Redesigning a nanobody against a cytoplasmic protein from Enterococcaceae

The target was a cytoplasmic protein from Enterococcaceae, or possibly one domain of it: MEKIYADAHKYSIYNKELLKNSGLCGCFYCGAIFNYERIQSWIDGEPDQTALCPSCGIDSVIPQGSQYTLSDEFLRKMNEVWFLN

The starting binder was a 123-residue nanobody: EVQLVESGGGLVQPGRSLTLSCAASGFTIDGRAMGWYRQAPGKQRELVAAIRYDMKDYADSVKGRFTISRDNAKNSIYLQMNSLRPEDTALYYCAILPSLVLVPSGTDNAIYWGQGTQVTVSS

The predicted pose of the binder on its target:
């Protein structure tokens, strides 16, 4: 697995502050790209809450990272890697 | 080839314990949502436990009695089942899940599951 997809995936958990600071968010289950403000459901936890995608409800939401650009292509590759597609 | 192989099932008396194991091959379990389903005769398959990273969730019927865990080095997940009851009798399946969030009974969202291991709780 390429390091970039593993690193991006680590942002899919305990990510409320990360997503807020990013503003731009993407879901690698359904491919949706949206603003932080669209997120309405969270999994409670420590040290932080974990986002559920506002389009599909799956806990696969990542922020825009410095090492990658949230794009349809990037999210498709994340989907292939993490959901065995 | 993606494979999930369950083991550890058997016939046990009520009140006893069993540990189920699920060995995964063809992919790494690290970071993925994984879980255990069960299906009793004549009933719908239900998700009883799920794990992703260090987050865990359980069906109400097993909370406090069952514990899901994983060992990334062995590429395996486990279900520790304590205080077993006759109503826990079922075929238990290991599964790859899209999400940690447990859905209502009767919903089957598994991406992949194995052949299952039988647990029978009887006097």
């Amino acid at each position: 697995m390429e390091k970039i997809y593993a690193d991006a995936h680590k942002y899919s958990i305990y990510n409320k502050e990360l997503l807020k600071n990013s503003g731009l968010c993407g879901c690698f289950y359904c491919g949706a790209i949206f603003n932080y403000e669209r997120i309405q459901s969270w999994i409670d936890g420590e040290p932080d809450q974990t986002a559920l995608c506002p389009s599909c409800g799956i806990d696969s939401v990542i922020p825009q990272g410095s090492q990658y650009t949230l794009s349809d292509e990037f999210l498709r590759k994340m989907n292939e890697v993490w959901f065995l597609n | 080839e993606v494979q999930l192989v369950e083991s550890g099932g058997g016939l046990v008396q009520p009140g006893r314990s069993l540990t189920l194991s699920c060995a995964a091959s063809g992919f790494t379990i690290d970071g993925r949502a994984m879980g255990w389903y069960r299906q009793a005769p004549g009933k719908q398959r239900e998700l009883v436990a799920a794990i992703r990273y260090d987050m865990k969730d359980y069906a109400d019927s097993v909370k406090g009695r069952f514990t899901i865990s994983r060992d990334n080095a062995k590429n395996s997940i486990y279900l520790q089942m304590n205080s077993l009851r006759p109503e826990d009798t079922a075929l238990y399946y290991c599964a790859i899940l899209p999400s940690l969030v447990l859905v209502p009974s009767g919903t089957d969202n598994a991406i992949y599951w194995g052949q299952g291991t039988q647990v029978t709780v009887s006097s």

The site combined target helix residues, including His9, Ser12 and Val81 to Phe83, with loop residues such as Ile13, Tyr14, Ile58, Asp59 and Leu84. All three binding loops of the nanobody took part: CDR1 lay against Trp82 and its neighbours, CDR2 covered the stretch from His9 to Tyr14 and reached Asp59, and CDR3 rested around Ile58.

Numbering runs sequentially along each chain, without an antibody scheme. The structures and binding effects here are model predictions, not experimental findings. Each variant carried swaps in the binder and was compared with its parent, the best design up to that point.

Consider Phe27→Lys/Ile96→Pro/Ile111→Val, which was predicted to worsen binding. Lys27 in CDR1 and Pro96 in CDR3 settled against the target's Leu84, which the old residues had only grazed. However, shortening Ile111 in CDR3 removed its contact with the target's Phe83. That hydrophobic loss may have outweighed the gains, although no swap was tested alone. The starting design remained the parent.

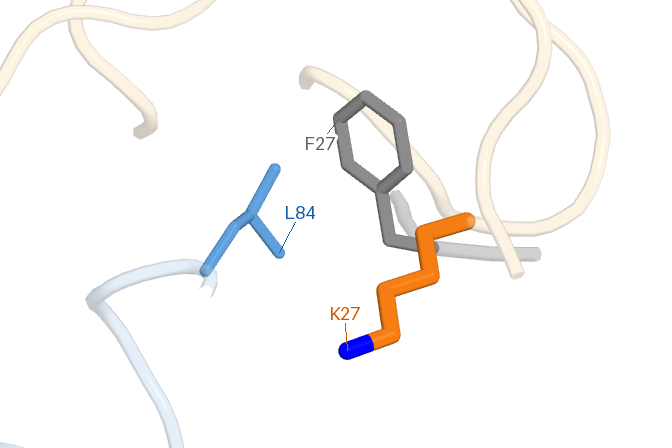
Phe27→Lys beside the target's Leu84, with the old side chain gray, the new one orange and the target blue. Here and below, any dashes link polar atoms that lie close in one sampled model; the text counts only contacts that most of the models share.

The Pro104→Asn/Ile111→Leu variant gained predicted affinity. Both swaps lay in CDR3. Pro104 had made no lasting contact, whereas Asn104 hydrogen bonded to the backbone of the target's Gly57, and Leu111 preserved the packing on the target's Phe83. The amide's new bond or leucine's different branching could each have helped. Both swaps were carried forward.

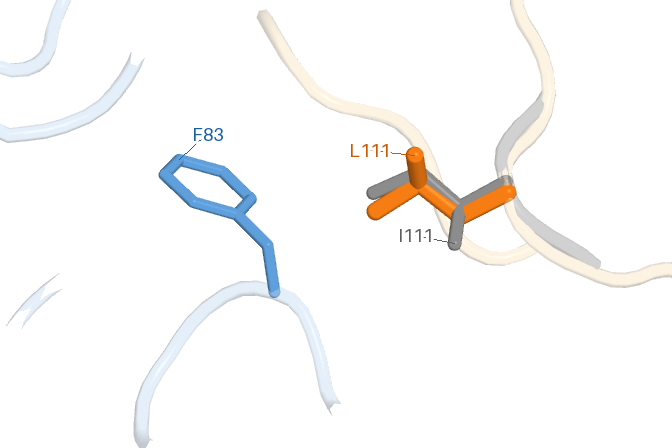
Ile111→Leu beside the target's Phe83.

When Arg32→Val/Val101→Trp/Leu111→Ser went ahead, the parent was by far the better predicted binder. The variant could not be placed reliably on the target, so its contacts were unknown. In the parent, Arg32 of CDR1 had bonded to the target backbone at Val81 and Trp82, while Val101 and Leu111 had rested on the target's Leu52 and Phe83, respectively. Shrinking two contacting side chains while enlarging a third plausibly spoiled the fit.

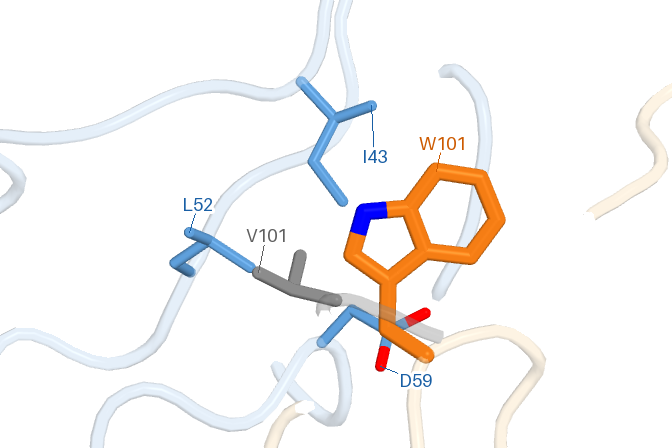
Val101→Trp with the target's Ile43, Leu52 and Asp59.

With Gly31→Tyr/Tyr53→Val in place, the target was engaged far worse than by the parent, according to the prediction. Tyr31 in CDR1 gained packing on the target's Lys10. Val53 in CDR2 still touched the target's Ile13 but, lacking a ring and hydroxyl, gave up both packing and hydrogen bonding to His9. The binder's Arg32 also lost its bonds to the target backbone. Either loss could have mattered, and both swaps were dropped.

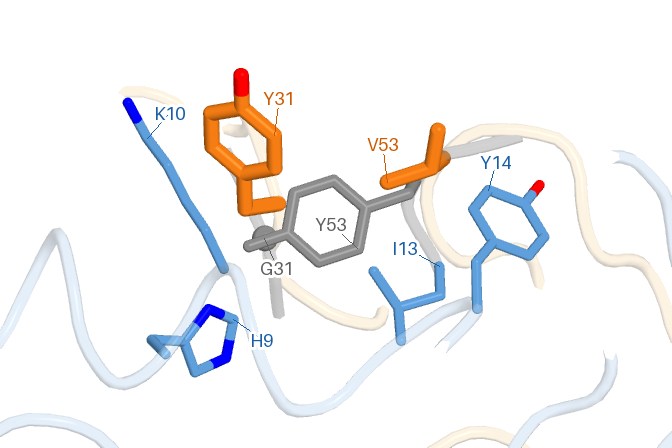
Gly31→Tyr/Tyr53→Val with the target's His9, Lys10, Ile13 and Tyr14.

In terms of predicted binding, Leu100→Phe made the binder inferior to the parent. This CDR3 residue bonded to the target's Asp59 through its own backbone, and that bond survived. The larger ring found no packing partner, while the binder's Met55 lost contact with the target's Thr50. Here the extra bulk seemed to disturb the interface without adding to it, and the swap was set aside.

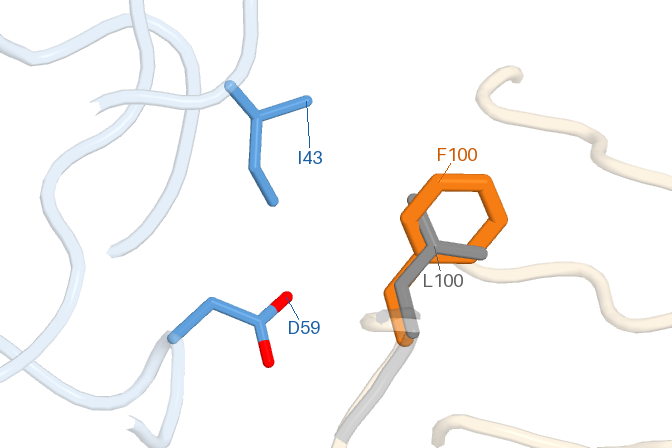
Leu100→Phe with the target's Ile43 and Asp59.

Tyr53→Ile/Ser99→Phe/Asn104→Phe on the binder sent computed binding far down from the parent's, and was discarded. No trustworthy bound arrangement emerged. The three old residues had hydrogen bonded to the target's His9, Asp59 and Gly57, respectively, and each replacement had a nonpolar side chain. Removing those polar groups while adding two rings to CDR3 was a likely cause, though the blame could not be divided.

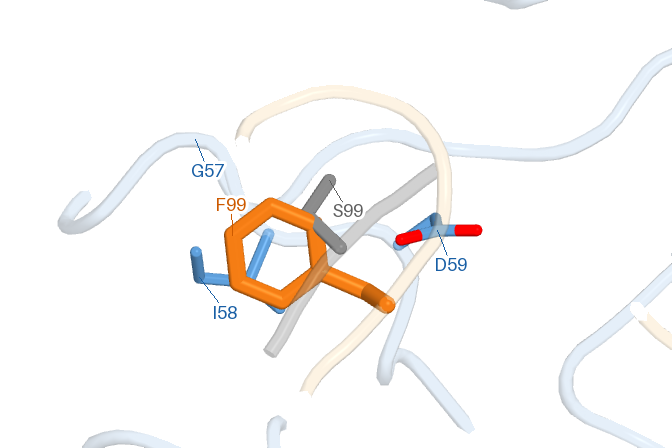
Ser99→Phe with the target's Gly57, Ile58 and Asp59.

Consider next Pro98→Ile, which improved modelled binding. Like the proline, Ile98 in CDR3 lay against the target's Tyr29 and Ile58. Elsewhere, the binder's Met55 reached the target's Ile43 and its Leu102 reached Ile58, although its Leu100 lost the backbone bond to Asp59. A branched aliphatic side chain may have filled this hydrophobic patch better, or removing proline's ring may have let the loop settle. Ile98 joined the parent.

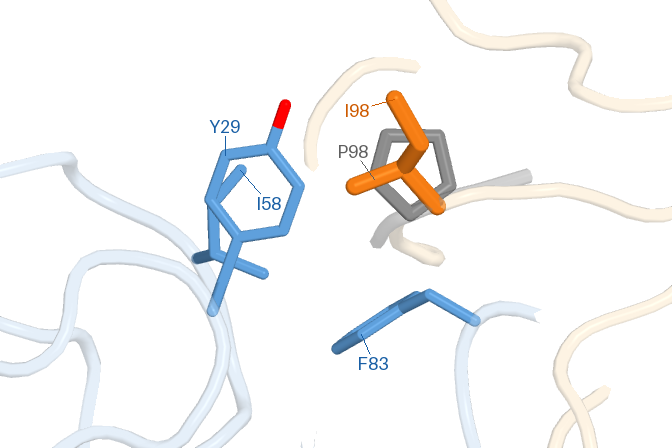
Pro98→Ile with the target's Tyr29, Ile58 and Phe83.

The Arg52→Leu variant lost a great deal of predicted affinity. Arg52 in CDR2 had formed a salt bridge with the target's Asp59, along with hydrogen bonds to Ser12 and to the backbone of both residues. Leucine could supply none of these and simply leaned on the target's Ile13. Hydrophobic packing was apparently a poor exchange for that polar network, so the parent kept arginine.

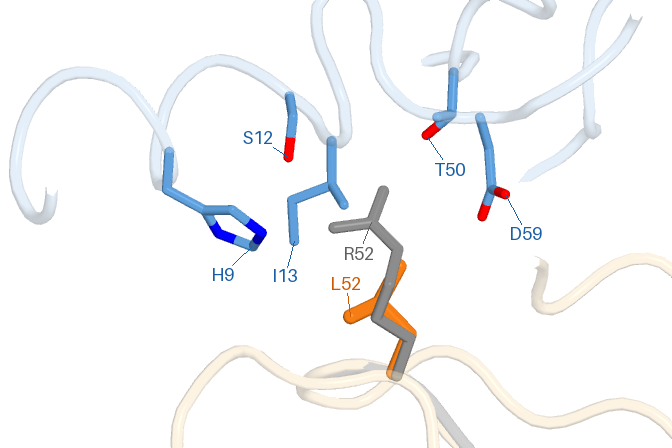
Arg52→Leu with the target's Ser12, Ile13 and Asp59.

When Leu102→Phe was made, the parent was roughly matched in predicted binding. Phe102 in CDR3 lost the contact that leucine had made with the target's Ile58, while the binder's Leu100 recovered its backbone bond to the target's Asp59. The changes may have cancelled, or neither may have counted for much. Leu102 stayed.

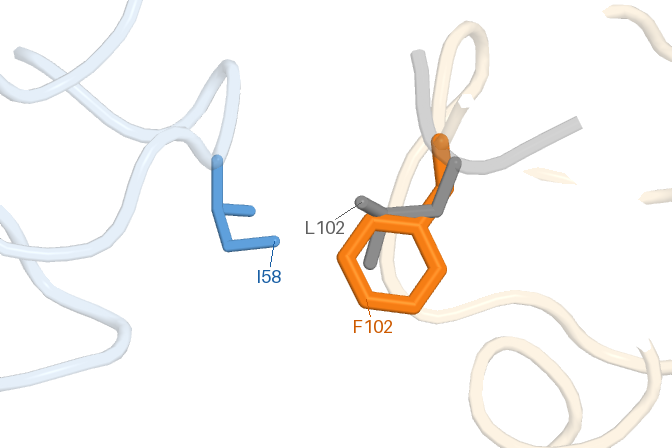
Leu102→Phe with the target's Ile58.

With Gly31→Leu/Arg52→Trp in place, modelled engagement of the target was far worse than the parent's. Leu31 found no stable partner. Trp52 rested on the target's Ile13 but lost arginine's salt bridge and hydrogen bonds at Asp59 and Ser12, and packing by the binder's Asp54, Met55 and Leu102 also thinned. The resemblance to Arg52→Leu pointed to the missing polar network, though Leu31 may have contributed. Neither swap was kept.

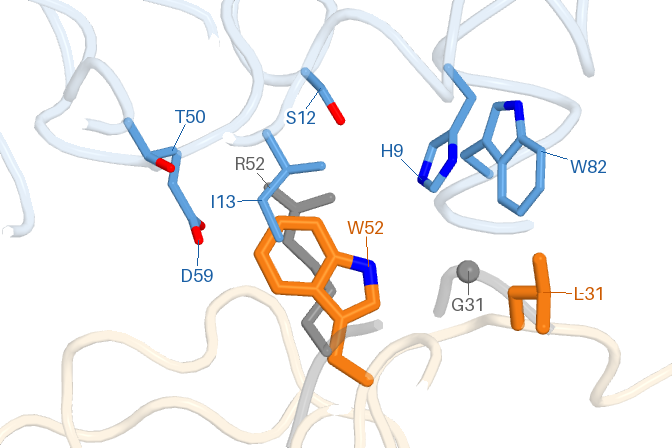
Gly31→Leu/Arg52→Trp with the target's His9, Ser12, Ile13, Asp59 and Trp82.

As a binder of the target, the Tyr53→Trp variant was predicted to be far inferior to the parent. Tryptophan preserved packing on the target's His9 and Ile13 but lost tyrosine's hydrogen bond to His9. The binder's Arg52 bonded to His9 instead and released the backbone of the target's Ser12. This single swap suggested that an aromatic ring was not enough, and that tyrosine's hydroxyl or smaller size mattered. Tyr53 was retained.

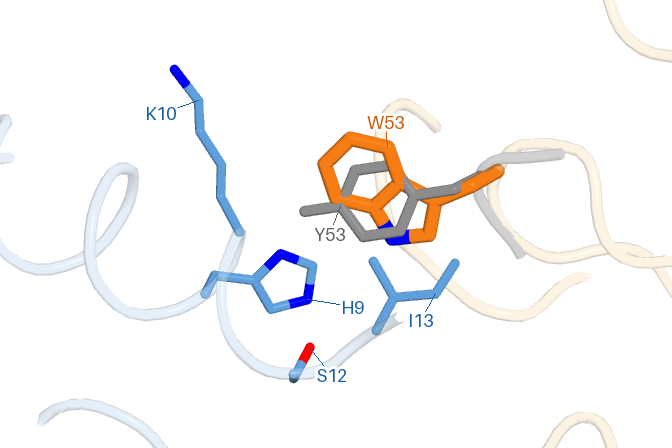
Tyr53→Trp with the target's His9, Lys10, Ser12 and Ile13.

Arg52→Lys on the binder moved predicted binding up from the parent's. Lysine kept the salt bridge to the target's Asp59 and the hydrogen bonds to its backbone and to the Ser12 side chain. It lost the bond to the Ser12 backbone but added packing on Ile13. The binder's Tyr53 also reached the target's Lys10, and in CDR3 Leu100 regained its bond to Asp59 as Leu102 left Ile58. A slimmer positive side chain may have fitted more comfortably. Lys52 was carried forward.

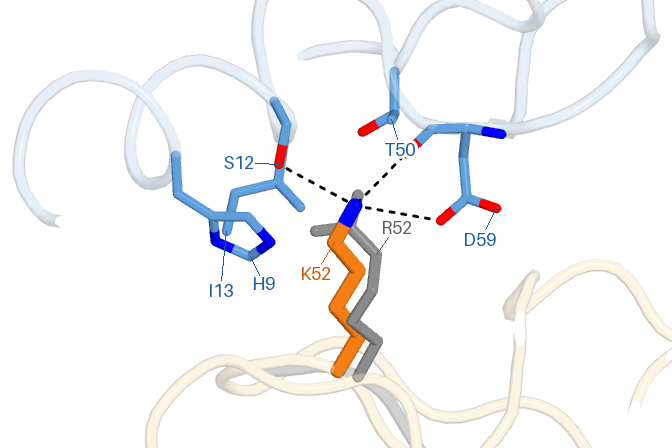
Arg52→Lys with the target's Ser12, Ile13 and Asp59.

Take Arg32→Tyr/Ile96→Tyr, which greatly worsened computed binding. Arg32 had bonded to the target backbone at both Val81 and Trp82. Now Tyr32 took the first bond and Tyr96 the second, and packing on the target's Trp82 and Leu84 persisted, so the contacts did not explain the drop. Arginine's positive charge may have suited backbone carbonyls near a helix end better than neutral hydroxyls did. The parent was unchanged.

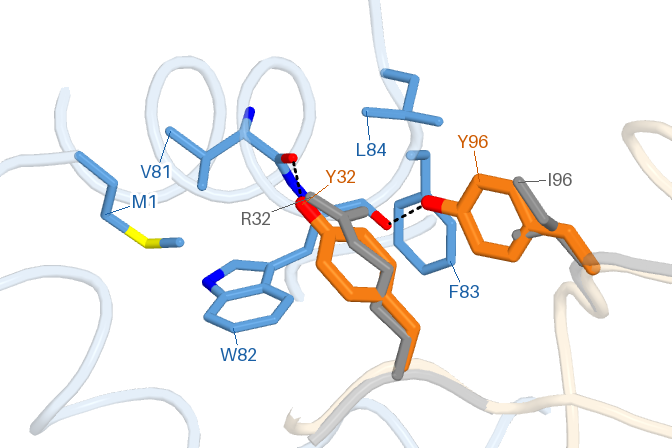
Arg32→Tyr/Ile96→Tyr with the target's Val81, Trp82, Phe83 and Leu84.

The Asp54→Glu/Met55→Gly/Leu100→Phe variant lost affinity in the prediction and was not adopted. In CDR2, the longer Glu54 only brushed the target's Tyr14, to which aspartate had hydrogen bonded. Glycine removed nearly all of methionine's packing across the target's Ile13, Tyr14, Ile43 and Thr50. Phe100 added packing on the target's Asp59, but that probably could not make up for the thinner CDR2 surface.

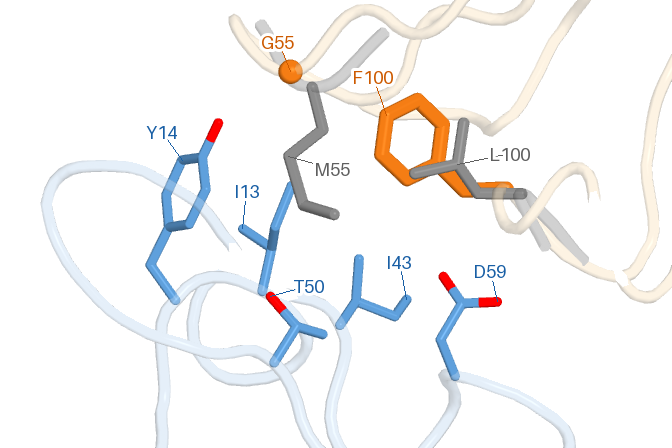
Met55→Gly/Leu100→Phe with the target's Ile13, Tyr14, Ile43, Thr50 and Asp59.

Once Lys52→Glu was introduced, the parent remained the better predicted binder. The swap replaced the salt bridge and hydrogen bonds with a negative charge close to the target's negative Asp59, where repulsion would be expected. New packing by the binder's Ile96 on the target's Leu84, and by its Val101 and Leu102 on Ile58, may have softened the penalty.

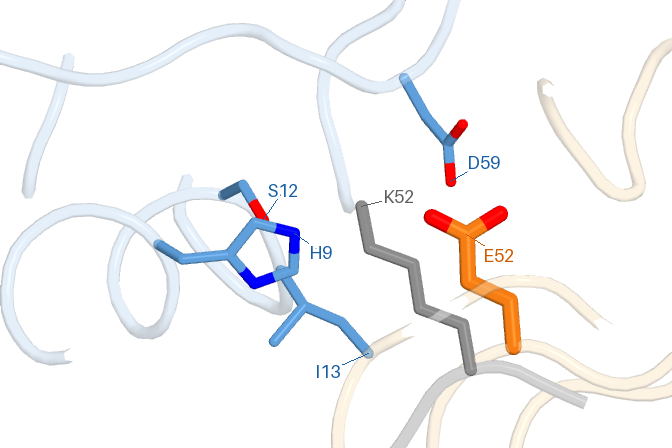
Lys52→Glu with the target's His9, Ser12, Ile13 and Asp59.

With Asp108→Ser in place, the target was predicted to be engaged about as well as by the parent. Neither residue at this CDR3 position made a lasting contact, so removing the charge probably changed little at the interface. The binder's Phe27 picked up packing on the target's Leu84 without evident benefit, and Asp108 stayed.

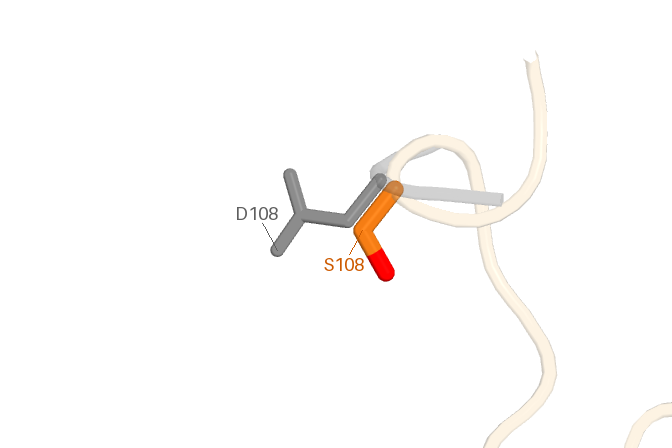
Asp108→Ser, with no target residue near enough to be drawn.

In terms of modelled binding, Ala33→Asn/Leu100→Phe/Val101→Ser made the binder superior to the parent. Asn33 in CDR1 formed a hydrogen bond to the target's Asp59, where alanine had made no steady contact. Phe100 kept its backbone bond and packed against the target's Ile43, while Ser101 gave up valine's contacts with the target's Ile43 and Leu52. The binder's Ser99 also let go of Ile58 and Asp59. Since Leu100→Phe alone had been unfavorable, the smaller neighbour may have made room for the ring, or Asn33 may have supplied the gain. All three swaps were kept.

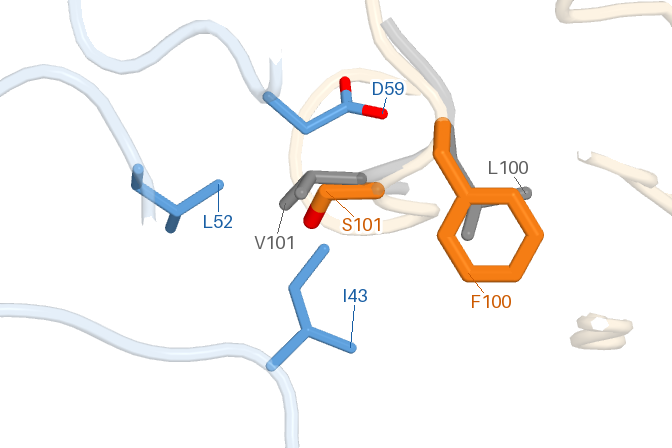
Leu100→Phe/Val101→Ser with the target's Ile43, Leu52 and Asp59.

Lys52→Leu on the binder brought predicted binding far below the parent's. Leucine retained only the packing on the target's Ile13, losing the salt bridge and hydrogen bonds at Asp59 and Ser12. The binder's Asn33 also released Asp59, although its Ser99 bonded there again. As with Arg52→Leu, a nonpolar side chain appeared unable to replace a positive one, and the swap was rejected.

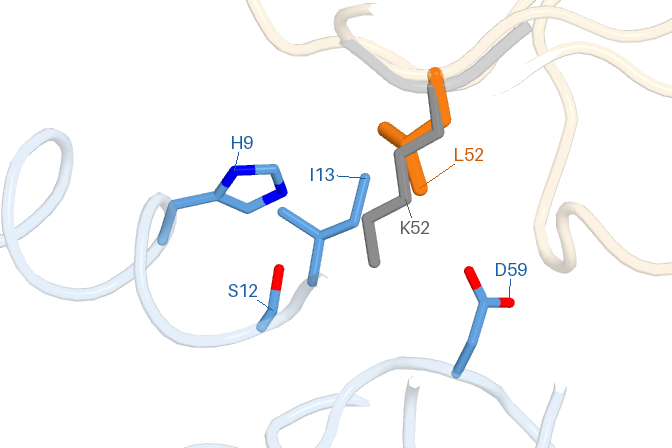
Lys52→Leu with the target's His9, Ser12, Ile13 and Asp59.

The best design overall carried Ala33→Asn/Arg52→Lys/Pro98→Ile/Leu100→Phe/Val101→Ser/Pro104→Asn/Ile111→Leu. It was predicted to bind far better than the starting nanobody, with a confidently modelled interface.

Its sequence was: EVQLVESGGGLVQPGRSLTLSCAASGFTIDGRNMGWYRQAPGKQRELVAAIKYDMKDYADSVKGRFTISRDNAKNSIYLQMNSLRPEDTALYYCAILISFSLVNSGTDNALYWGQGTQVTVSS

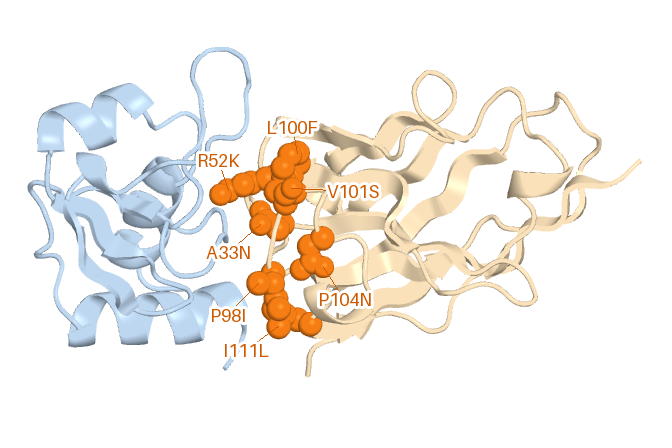
The whole final complex, with the target pale blue, the binder pale orange and side chains that differ from the start as orange spheres.

Taken together, the predictions favored a binder that met the target's Asp59 and Ser12 with a positive, hydrogen-bonding side chain at position 52, lysine ahead of arginine. They also favored tyrosine at 53 against the target's His9, and isoleucine over proline at 98 against the target's Tyr29 and Ile58. Single swaps supported each of these preferences.

Combined swaps gave less certain support to Arg32 for the target backbone at Val81 and Trp82, Asp54 and Met55 for the surface around the target's Tyr14, and a hydrophobic residue of leucine's size at 111 for the target's Phe83. The binder's Asn33, Phe100 and Ser101 were favored only as a set, and the early hydrogen bond from its Asn104 was absent from the final interface.

The predictions disfavored hydrophobic or acidic residues at binder position 52, any tested replacement for Tyr53, and Phe100 on its own. Above all, they favored keeping the polar contacts to the target's His9, Ser12 and Asp59 and fitting hydrophobic packing around them.